Student: The target is a Nudix hydrolase domain-containing protein.

Target sequence: MSAGILLYRIDGAGVLEVWIVHPGGPYWTGKDEAAWSIPKGVYGDDEDPFAVALREFEEECGMTAPAVDYEMLGRFKQPSGKIVTVYAAETAADLAFVGSNTFDLEWPPRSGKVQSFPEVDDARWFPLAVADVKLVKGQRPILARLRERVHAAGRSSAGTPGSGTEDAGK

Starting minibinder: MEEFDLDKEYEILSKIYEEKGVEELFKYMEKNYSIEDLEYFVRLYKQLKKMKKFYDDNFYLMKVFALIGYLSQKVLEKKKKQ

In silico complex, binder last:
């Protein structure tokens, strides 16, 4: 079971953006499409998924999660059959990736030399359409749910200003 | 092989498995990898398995690496037969 945070913002032009992370380590260097993830982590049955999601954000991004109103976006079944519980929030916070916890990996291959690498080596805001290309495919339903939620609330970009609205005075 | 290219090896092995199945993958690995390569595949899977986030995010990738690790162990056991 995993829990994660999907932070979003709507810029001055009404564009919906999301904060996502890129996995660290030499096997992932240069792999951009279908490689990014929401910040998330595994938790046990006795843990509070929201508390885990906040903790994992801090560990992976190097900063405390914004103190804003989080709402459960949903529970999403991954290809592995495991469930990711996602909490979403809008934030105006000026997020910047500062560092991540690490994992160990033998590198170079077959060297016997174990090195430490960051779990996350980049994290940024992306427009939703860009994020949809960057995320691992199993997480695309998460973005779709966010789009629906924000659109239903009347907060997303309304499309282009000239999308069929009349032009009566011309 | 001057530089071990894990991505390339993954593509080769996954294609063999998908097209020809596990028995042919085993035979390929027995013929085409050194003991050192096979020991590395076993170590790699064990390391990746500890990284549960990567396993969940890259389910298909990790399933193929689990198979590669398992078959590597079986080939090594066969080569070490008494």
């Amino acid at each position: 079971m995993s829990a994660g945070i999907l932070l979003y913002r709507i810029d001055g032009a009404g564009v919906l953006e999301v904060w996502i992370v890129h996995p660290g380590g030499p096997y992932w260097t240069g792999k951009d499409e279908a490689a990014w993830s929401i910040p998330k982590g595994v938790y046990g049955d006795d843990e509070d998924p929201f508390a885990v999601a906040l903790r994992e954000f801090e560990e992976e991004c190097g900063m405390t999660a914004p103190a804003v109103d989080y709402e459960m976006l949903g529970r999403f079944k991954q290809p592995s059959g495991k469930i990711v519980t996602v909490y979403a929030a809008e934030t105006a916070a000026d997020l910047a990736f500062v560092g991540s916890n690490t994992f160990d990996l033998e590198w170079p291959p077959r060297s016997g030399k174990v090195q430490s690498f960051p779990e996350v080596d980049d994290a940024r805001w992306f427009p939703l359409a860009v994020a949809d290309v960057k995320l691992v495919k199993g997480q695309r339903p998460i973005l779709a749910r966010l789009r629906e939620r924000v659109h239903a609330a009347g907060r997303s970009s309304a499309g282009t200003p000239g999308s069929g609205t009349e032009d009566a005075g011309k | 092989m001057e530089e071990f290219d894990l991505d390339k090896e993954y593509e080769i092995l996954s294609k063999i498995y998908e097209e020809k199945g596990v028995e042919e993958l085993f035979k390929y690995m027995e013929k085409n990898y050194s003991i050192e390569d096979l020991e590395y595949f076993v170590r790699l899977y064990k390391q990746l398995k500890k990284m549960k986030k990567f396993y969940d995010d890259n389910f298909y990738l990790m399933k193929v690496f689990a198979l590669i690790g398992y078959l590597s162990q079986k080939v090594l056991e066969k080569k070490k037969k008494q």

All structures and binding outcomes here come from computation, and none has been measured.

The first trial is p.Asn58His, at a binder loop residue resting against target Trp28. What happens?

Tutor: Predicted affinity rises sharply, and this becomes the reference, the design that later changes build on. His58 keeps target Trp28, adds Ala35 and Val136, and hydrogen-bonds to the Ala35 backbone. Nearby, binder Lys53 gains hydrogen bonds to target Ser37 and Ile38. The polar ring probably fills this site better than a small amide.

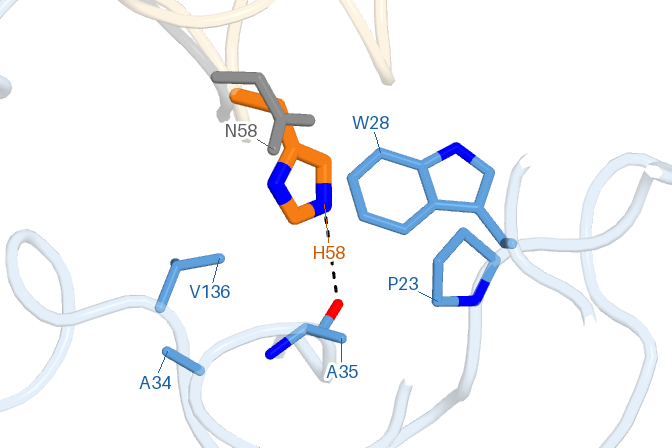
The p.Asn58His change, with the old side chain gray, the new one orange, and target residues including Trp28, Ala35 and Val136 blue. Throughout, dashed lines are the polar contacts of just the one model drawn; the discussion ignores those that don't recur across predictions.

Student: What about p.His58Tyr, replacing that ring against target Trp28, Ala35 and Val136?

Tutor: It ranks lower. Tyrosine keeps those contacts and adds target Pro23, but binder Phe65 loses target Tyr27. The larger ring may displace the neighbouring helix.

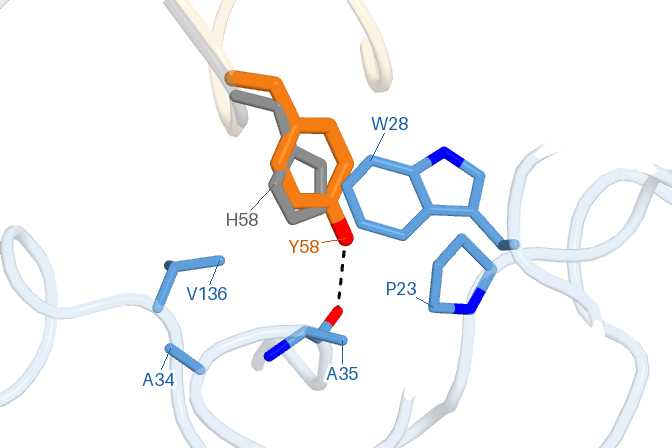
The p.His58Tyr change beside target Pro23, Trp28, Ala35 and Val136.

Student: In binder helix 1, Asp7 forms a salt bridge with target Lys31. How does p.Asp7Glu fare?

Tutor: It is predicted to be deleterious. The longer acid makes the same bridge, so the contacts do not explain the loss.

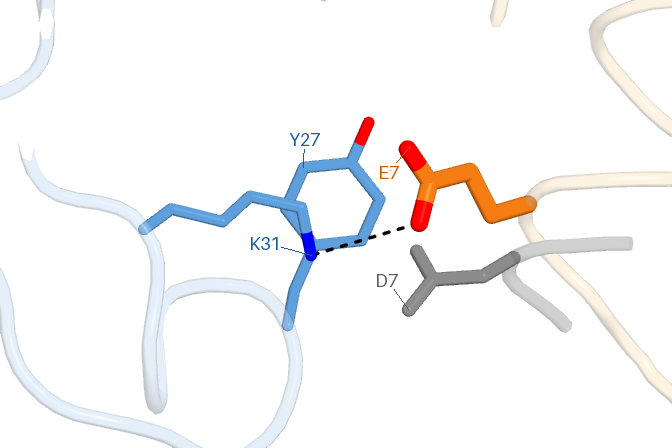
The p.Asp7Glu change near target Tyr27 and Lys31.

Student: And p.His58Gln, back at the histidine touching target Trp28, Ala35 and Val136?

Tutor: Predicted affinity falls steeply. Like the original asparagine, glutamine touches only target Trp28. Both amides do poorly, suggesting that this site prefers a ring, ideally a compact one.

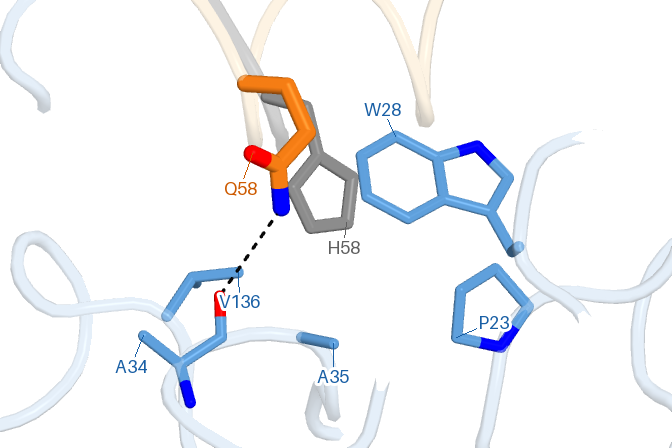
The p.His58Gln change beside target Trp28, Ala35 and Val136.

Student: Binder Leu61, in helix 5, lies against target Tyr27 and Trp28. What does p.Leu61Phe do?

Tutor: The design ranks lower. Phe61 retains target Trp28, but both it and binder Phe65 lose target Tyr27. Another ring may crowd this aromatic patch.

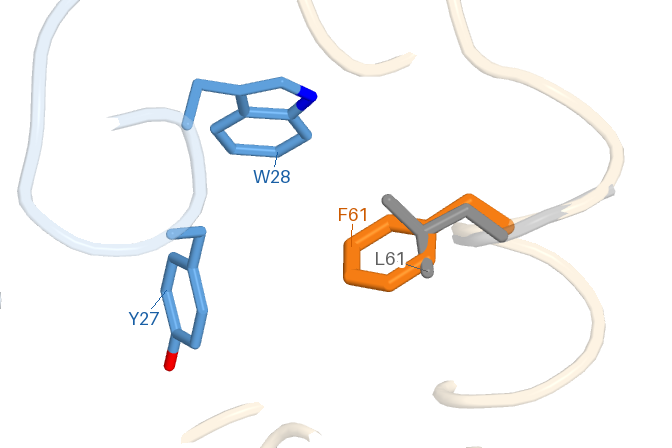
The p.Leu61Phe change with target Tyr27 and Trp28.

Student: What about p.Arg43Lys, where binder helix 3 forms a salt bridge with target Glu106?

Tutor: It is predicted to be strongly deleterious. Lysine keeps the bridge, but binder His58 loses its hydrogen bond to target Ala35, and binder Asp56 trades target Ser2 and Lys40 for Lys82. Charge alone seems insufficient, and arginine's reach may help position the binder.

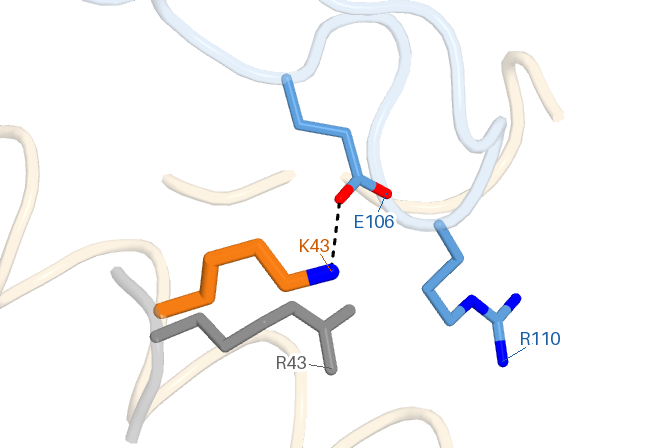
The p.Arg43Lys change near target Glu106 and Arg110.

Student: Binder Phe65, in helix 5, touches target Tyr27. What comes of adding a hydroxyl with p.Phe65Tyr?

Tutor: Predicted affinity falls a long way. Tyr65 has no stable target contact, and binder His58 again loses its hydrogen bond. The hydroxyl may fit poorly where the plain ring sits.

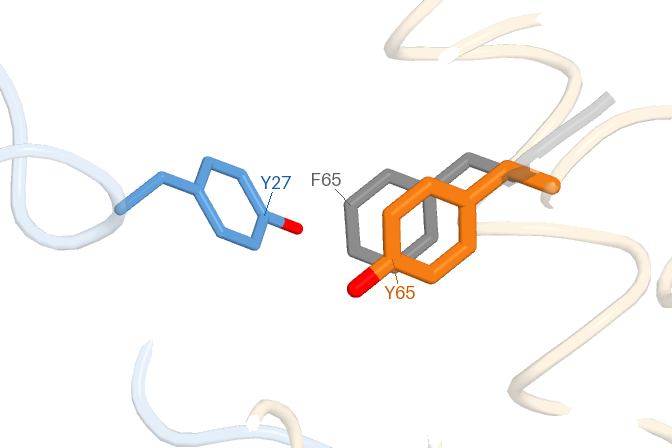
The p.Phe65Tyr change beside target Tyr27.

Student: Next is p.Met51Asn + p.Asp56Glu + p.Leu61Glu. Binder Met51, in a loop, touches target Phe103. Asp56, in binder helix 4, bonds with target Ser2 and Lys40, and binder Leu61 meets target Tyr27 and Trp28. What is the result?

Tutor: The combination is predicted to be beneficial and becomes the reference, retaining His58. Asn51 still touches target Phe103, Glu56 meets target Val42 and bridges to Lys82, and Glu61 keeps target Trp28. The backbones of binder Lys52 and Lys53 gain hydrogen bonds to target Glu119. Helix 4 may sit better, though no single change can take the credit.

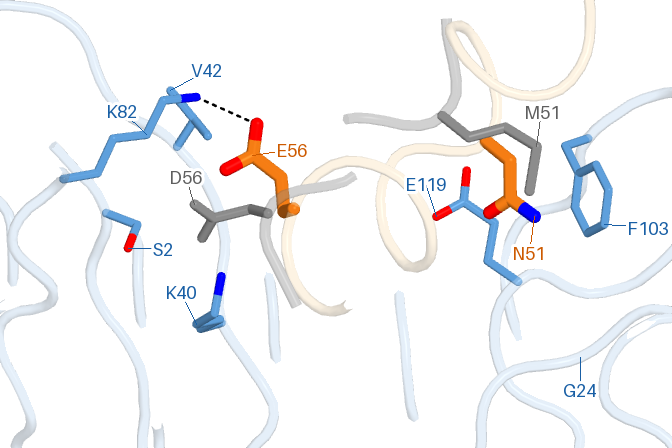
The p.Met51Asn + p.Asp56Glu changes with target Lys40, Val42, Lys82, Phe103 and Glu119.

Student: Besides that backbone bond, binder Lys52 in helix 4 has a salt bridge to target Glu59. How does p.Lys52Met compare?

Tutor: It ranks far lower. Methionine loses both interactions, and binder Lys53 loses its backbone bond to target Glu119. The positive charge probably secures the helix against this acidic surface.

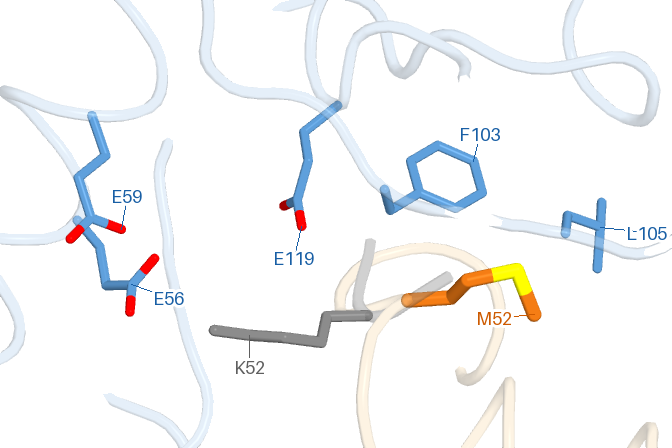
The p.Lys52Met change near target Glu56, Glu59 and Glu119.

Student: What about p.Glu2Lys + p.Glu36Phe + p.Asp57Asn? Binder Glu2, in the opening loop, grazes target Arg110, which binder Glu36 contacts from helix 3. Asp57, in binder helix 4, hydrogen-bonds to target Ser37 and Gln139 and bridges to Lys40.

Tutor: Predicted affinity falls sharply. Lys2 and Phe36 contact the target much as before. Asn57 hydrogen-bonds to the same partners but cannot form the salt bridge, and binder Lys53 loses its bonds to target Ser37 and Ile38. The missing charge at 57 is a plausible cause, but it is not isolated.

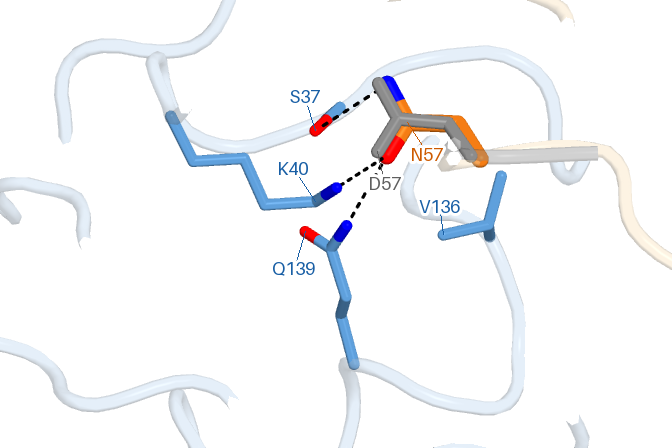
The p.Asp57Asn change among target Ser37, Lys40 and Gln139.

Student: And p.Glu2Arg alone, at that loop residue brushing target Arg110?

Tutor: It is predicted to be about neutral, so the reference stays. Arg2 gains a hydrogen bond from its backbone to target Arg110, which may count for little at a flexible chain end.

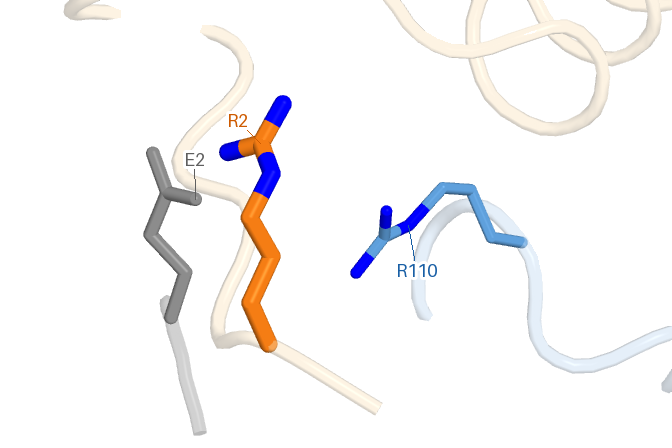
The p.Glu2Arg change beside target Arg110.

Student: Binder Tyr40, in helix 3, lies across target Glu106, Pro109 and Arg110. What does p.Tyr40Ser do?

Tutor: The design ranks much lower. Serine reaches only target Arg110, probably because it lacks the broad surface needed to cover this target loop.

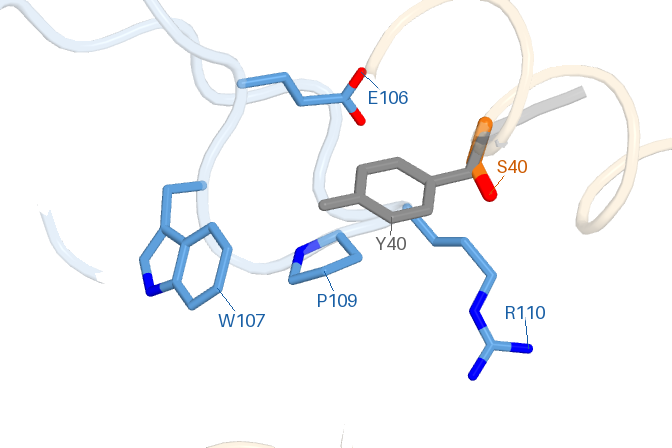
The p.Tyr40Ser change with target Glu106, Pro109 and Arg110.

Student: Consider p.Asp7Ser + p.Leu44Glu + p.Gln47Glu. Binder Asp7 pairs with target Lys31. In binder helix 3, Leu44 skims target Leu105, while Gln47 touches target Leu105 and Glu106 and hydrogen-bonds to the latter's backbone. What happens?

Tutor: This is predicted to be strongly deleterious, and the binder cannot be placed reliably, so its new contacts are unknown. Added acids might repel target Glu106, but the changes cannot be separated.

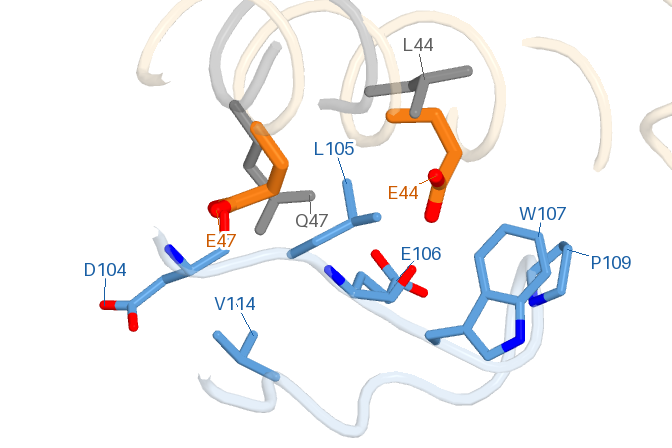
The p.Leu44Glu + p.Gln47Glu changes, overlaid on the reference pose, near target Asp104, Leu105 and Glu106.

Student: How about p.Tyr10His + p.Phe54Ala + p.Glu56Lys? Binder Tyr10, in helix 1, grazes target Tyr27. In helix 4, binder Phe54 rests on target Tyr27 and Trp28, and binder Glu56 contacts target Val42 and Lys82.

Tutor: Predicted affinity falls. His10 remains marginal, and Ala54 only brushes target Trp28. Binder Lys56 gains contacts, including salt bridges to the target's Glu56 and Glu60. Lost aromatic packing may outweigh those gains, though the effects are entangled.

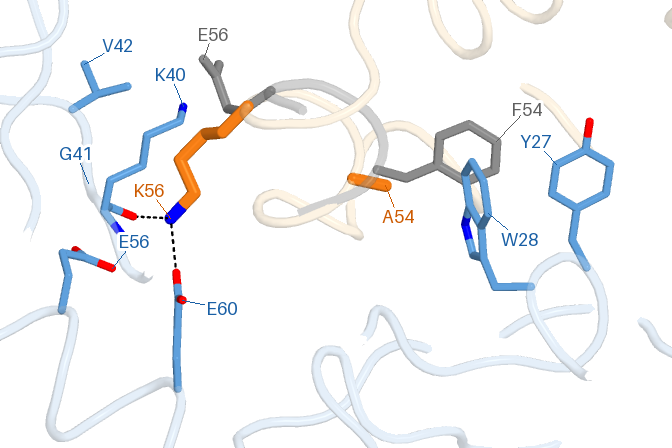
The p.Phe54Ala + p.Glu56Lys changes with target Tyr27, Trp28, Val42, Glu56 and Glu60.

Student: Then p.Tyr40Arg + p.Lys52Trp + p.Lys53Asn? Binder Tyr40 covers target Glu106, Pro109 and Arg110. Binder Lys52 and Lys53 bridge to target Glu59 and Glu60 respectively, and both bond to target Glu119.

Tutor: It ranks far lower, with no trustworthy bound arrangement to inspect. Removing an aromatic contact and both positive charges from the acidic patch plausibly undermines two parts of the interface.

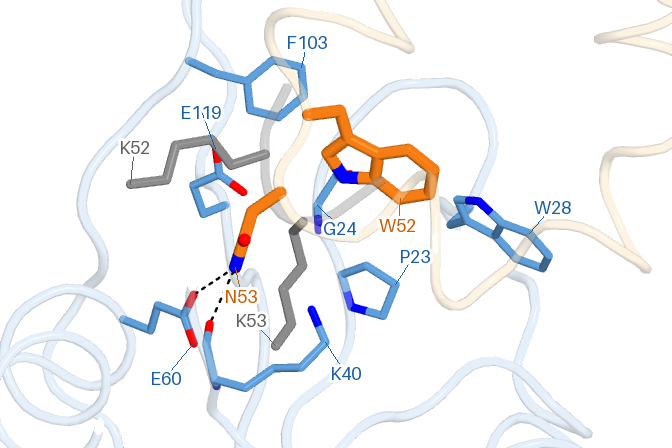
The p.Lys52Trp + p.Lys53Asn changes near target Glu60, Phe103 and Glu119.

Student: What of p.Asp7Ser + p.Lys50Ser + p.Glu61Pro? Binder Asp7 pairs with target Lys31, Lys50 in binder helix 3 lightly touches target Phe103 and Glu119, and binder Glu61 meets target Trp28.

Tutor: Predicted affinity falls steeply, and the binder's position is uncertain. Serine at 7 cannot form the salt bridge, and proline may distort helix 5, but neither explanation is tested alone.

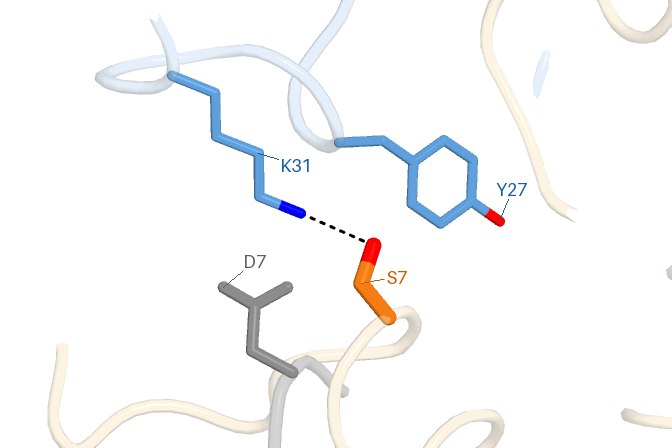
The p.Asp7Ser change near target Tyr27 and Lys31.

Student: And p.Asp57Gln, at the binder acid held by target Ser37, Lys40 and Gln139?

Tutor: It is predicted to be highly deleterious, and no dependable complex emerges. Glutamine is both uncharged and longer, so this polar site probably prefers a short acid, consistent with the earlier asparagine combination.

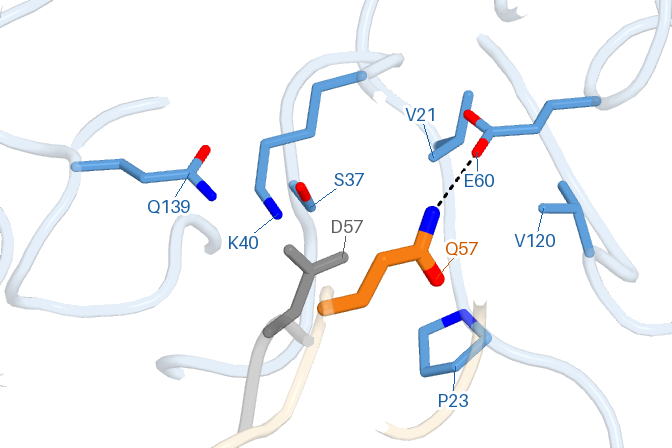
The p.Asp57Gln change among target Ser37, Lys40 and Gln139.

Student: Which design ranks highest overall?

Tutor: The one carrying p.Met51Asn + p.Asp56Glu + p.Asn58His + p.Leu61Glu. Its predicted affinity is far above the starting design's, and its interface is modelled with confidence.

Final sequence: MEEFDLDKEYEILSKIYEEKGVEELFKYMEKNYSIEDLEYFVRLYKQLKKNKKFYEDHFYEMKVFALIGYLSQKVLEKKKKQ

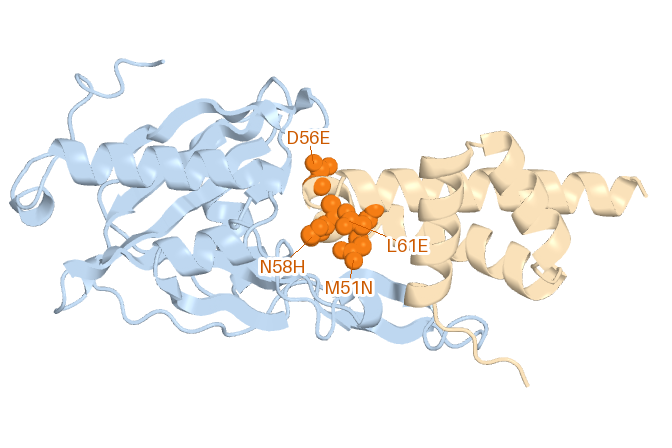
The whole final complex, with the target pale blue, the binder pale orange, and side chains that differ from the start as orange spheres.

Student: What does this target want from a binder?

Tutor: The predictions favor a compact, hydrogen-bonding ring at binder position 58, with histidine against target Trp28, Ala35 and Val136. Beside it, they favor matched charges: binder Lys52 and Lys53 facing target Glu59 and Glu60, and binder Asp57 facing target Lys40. Farther out, binder Arg43 suits target Glu106, and binder Asp7 suits target Lys31.

They also favor aromatic packing, with binder Tyr40 over target Pro109, binder Phe65 on target Tyr27, and probably binder Phe54 on target Tyr27 and Trp28. Binder Asn51, Glu56 and Glu61 are supported only as a set.

The predictions argue against neutralizing binder positions 52 or 57, shrinking 40, or putting bulkier rings at 58, 61 or 65. Even swaps that preserve charge at 7 and 43 lower predicted affinity, so side-chain shape appears to matter alongside charge.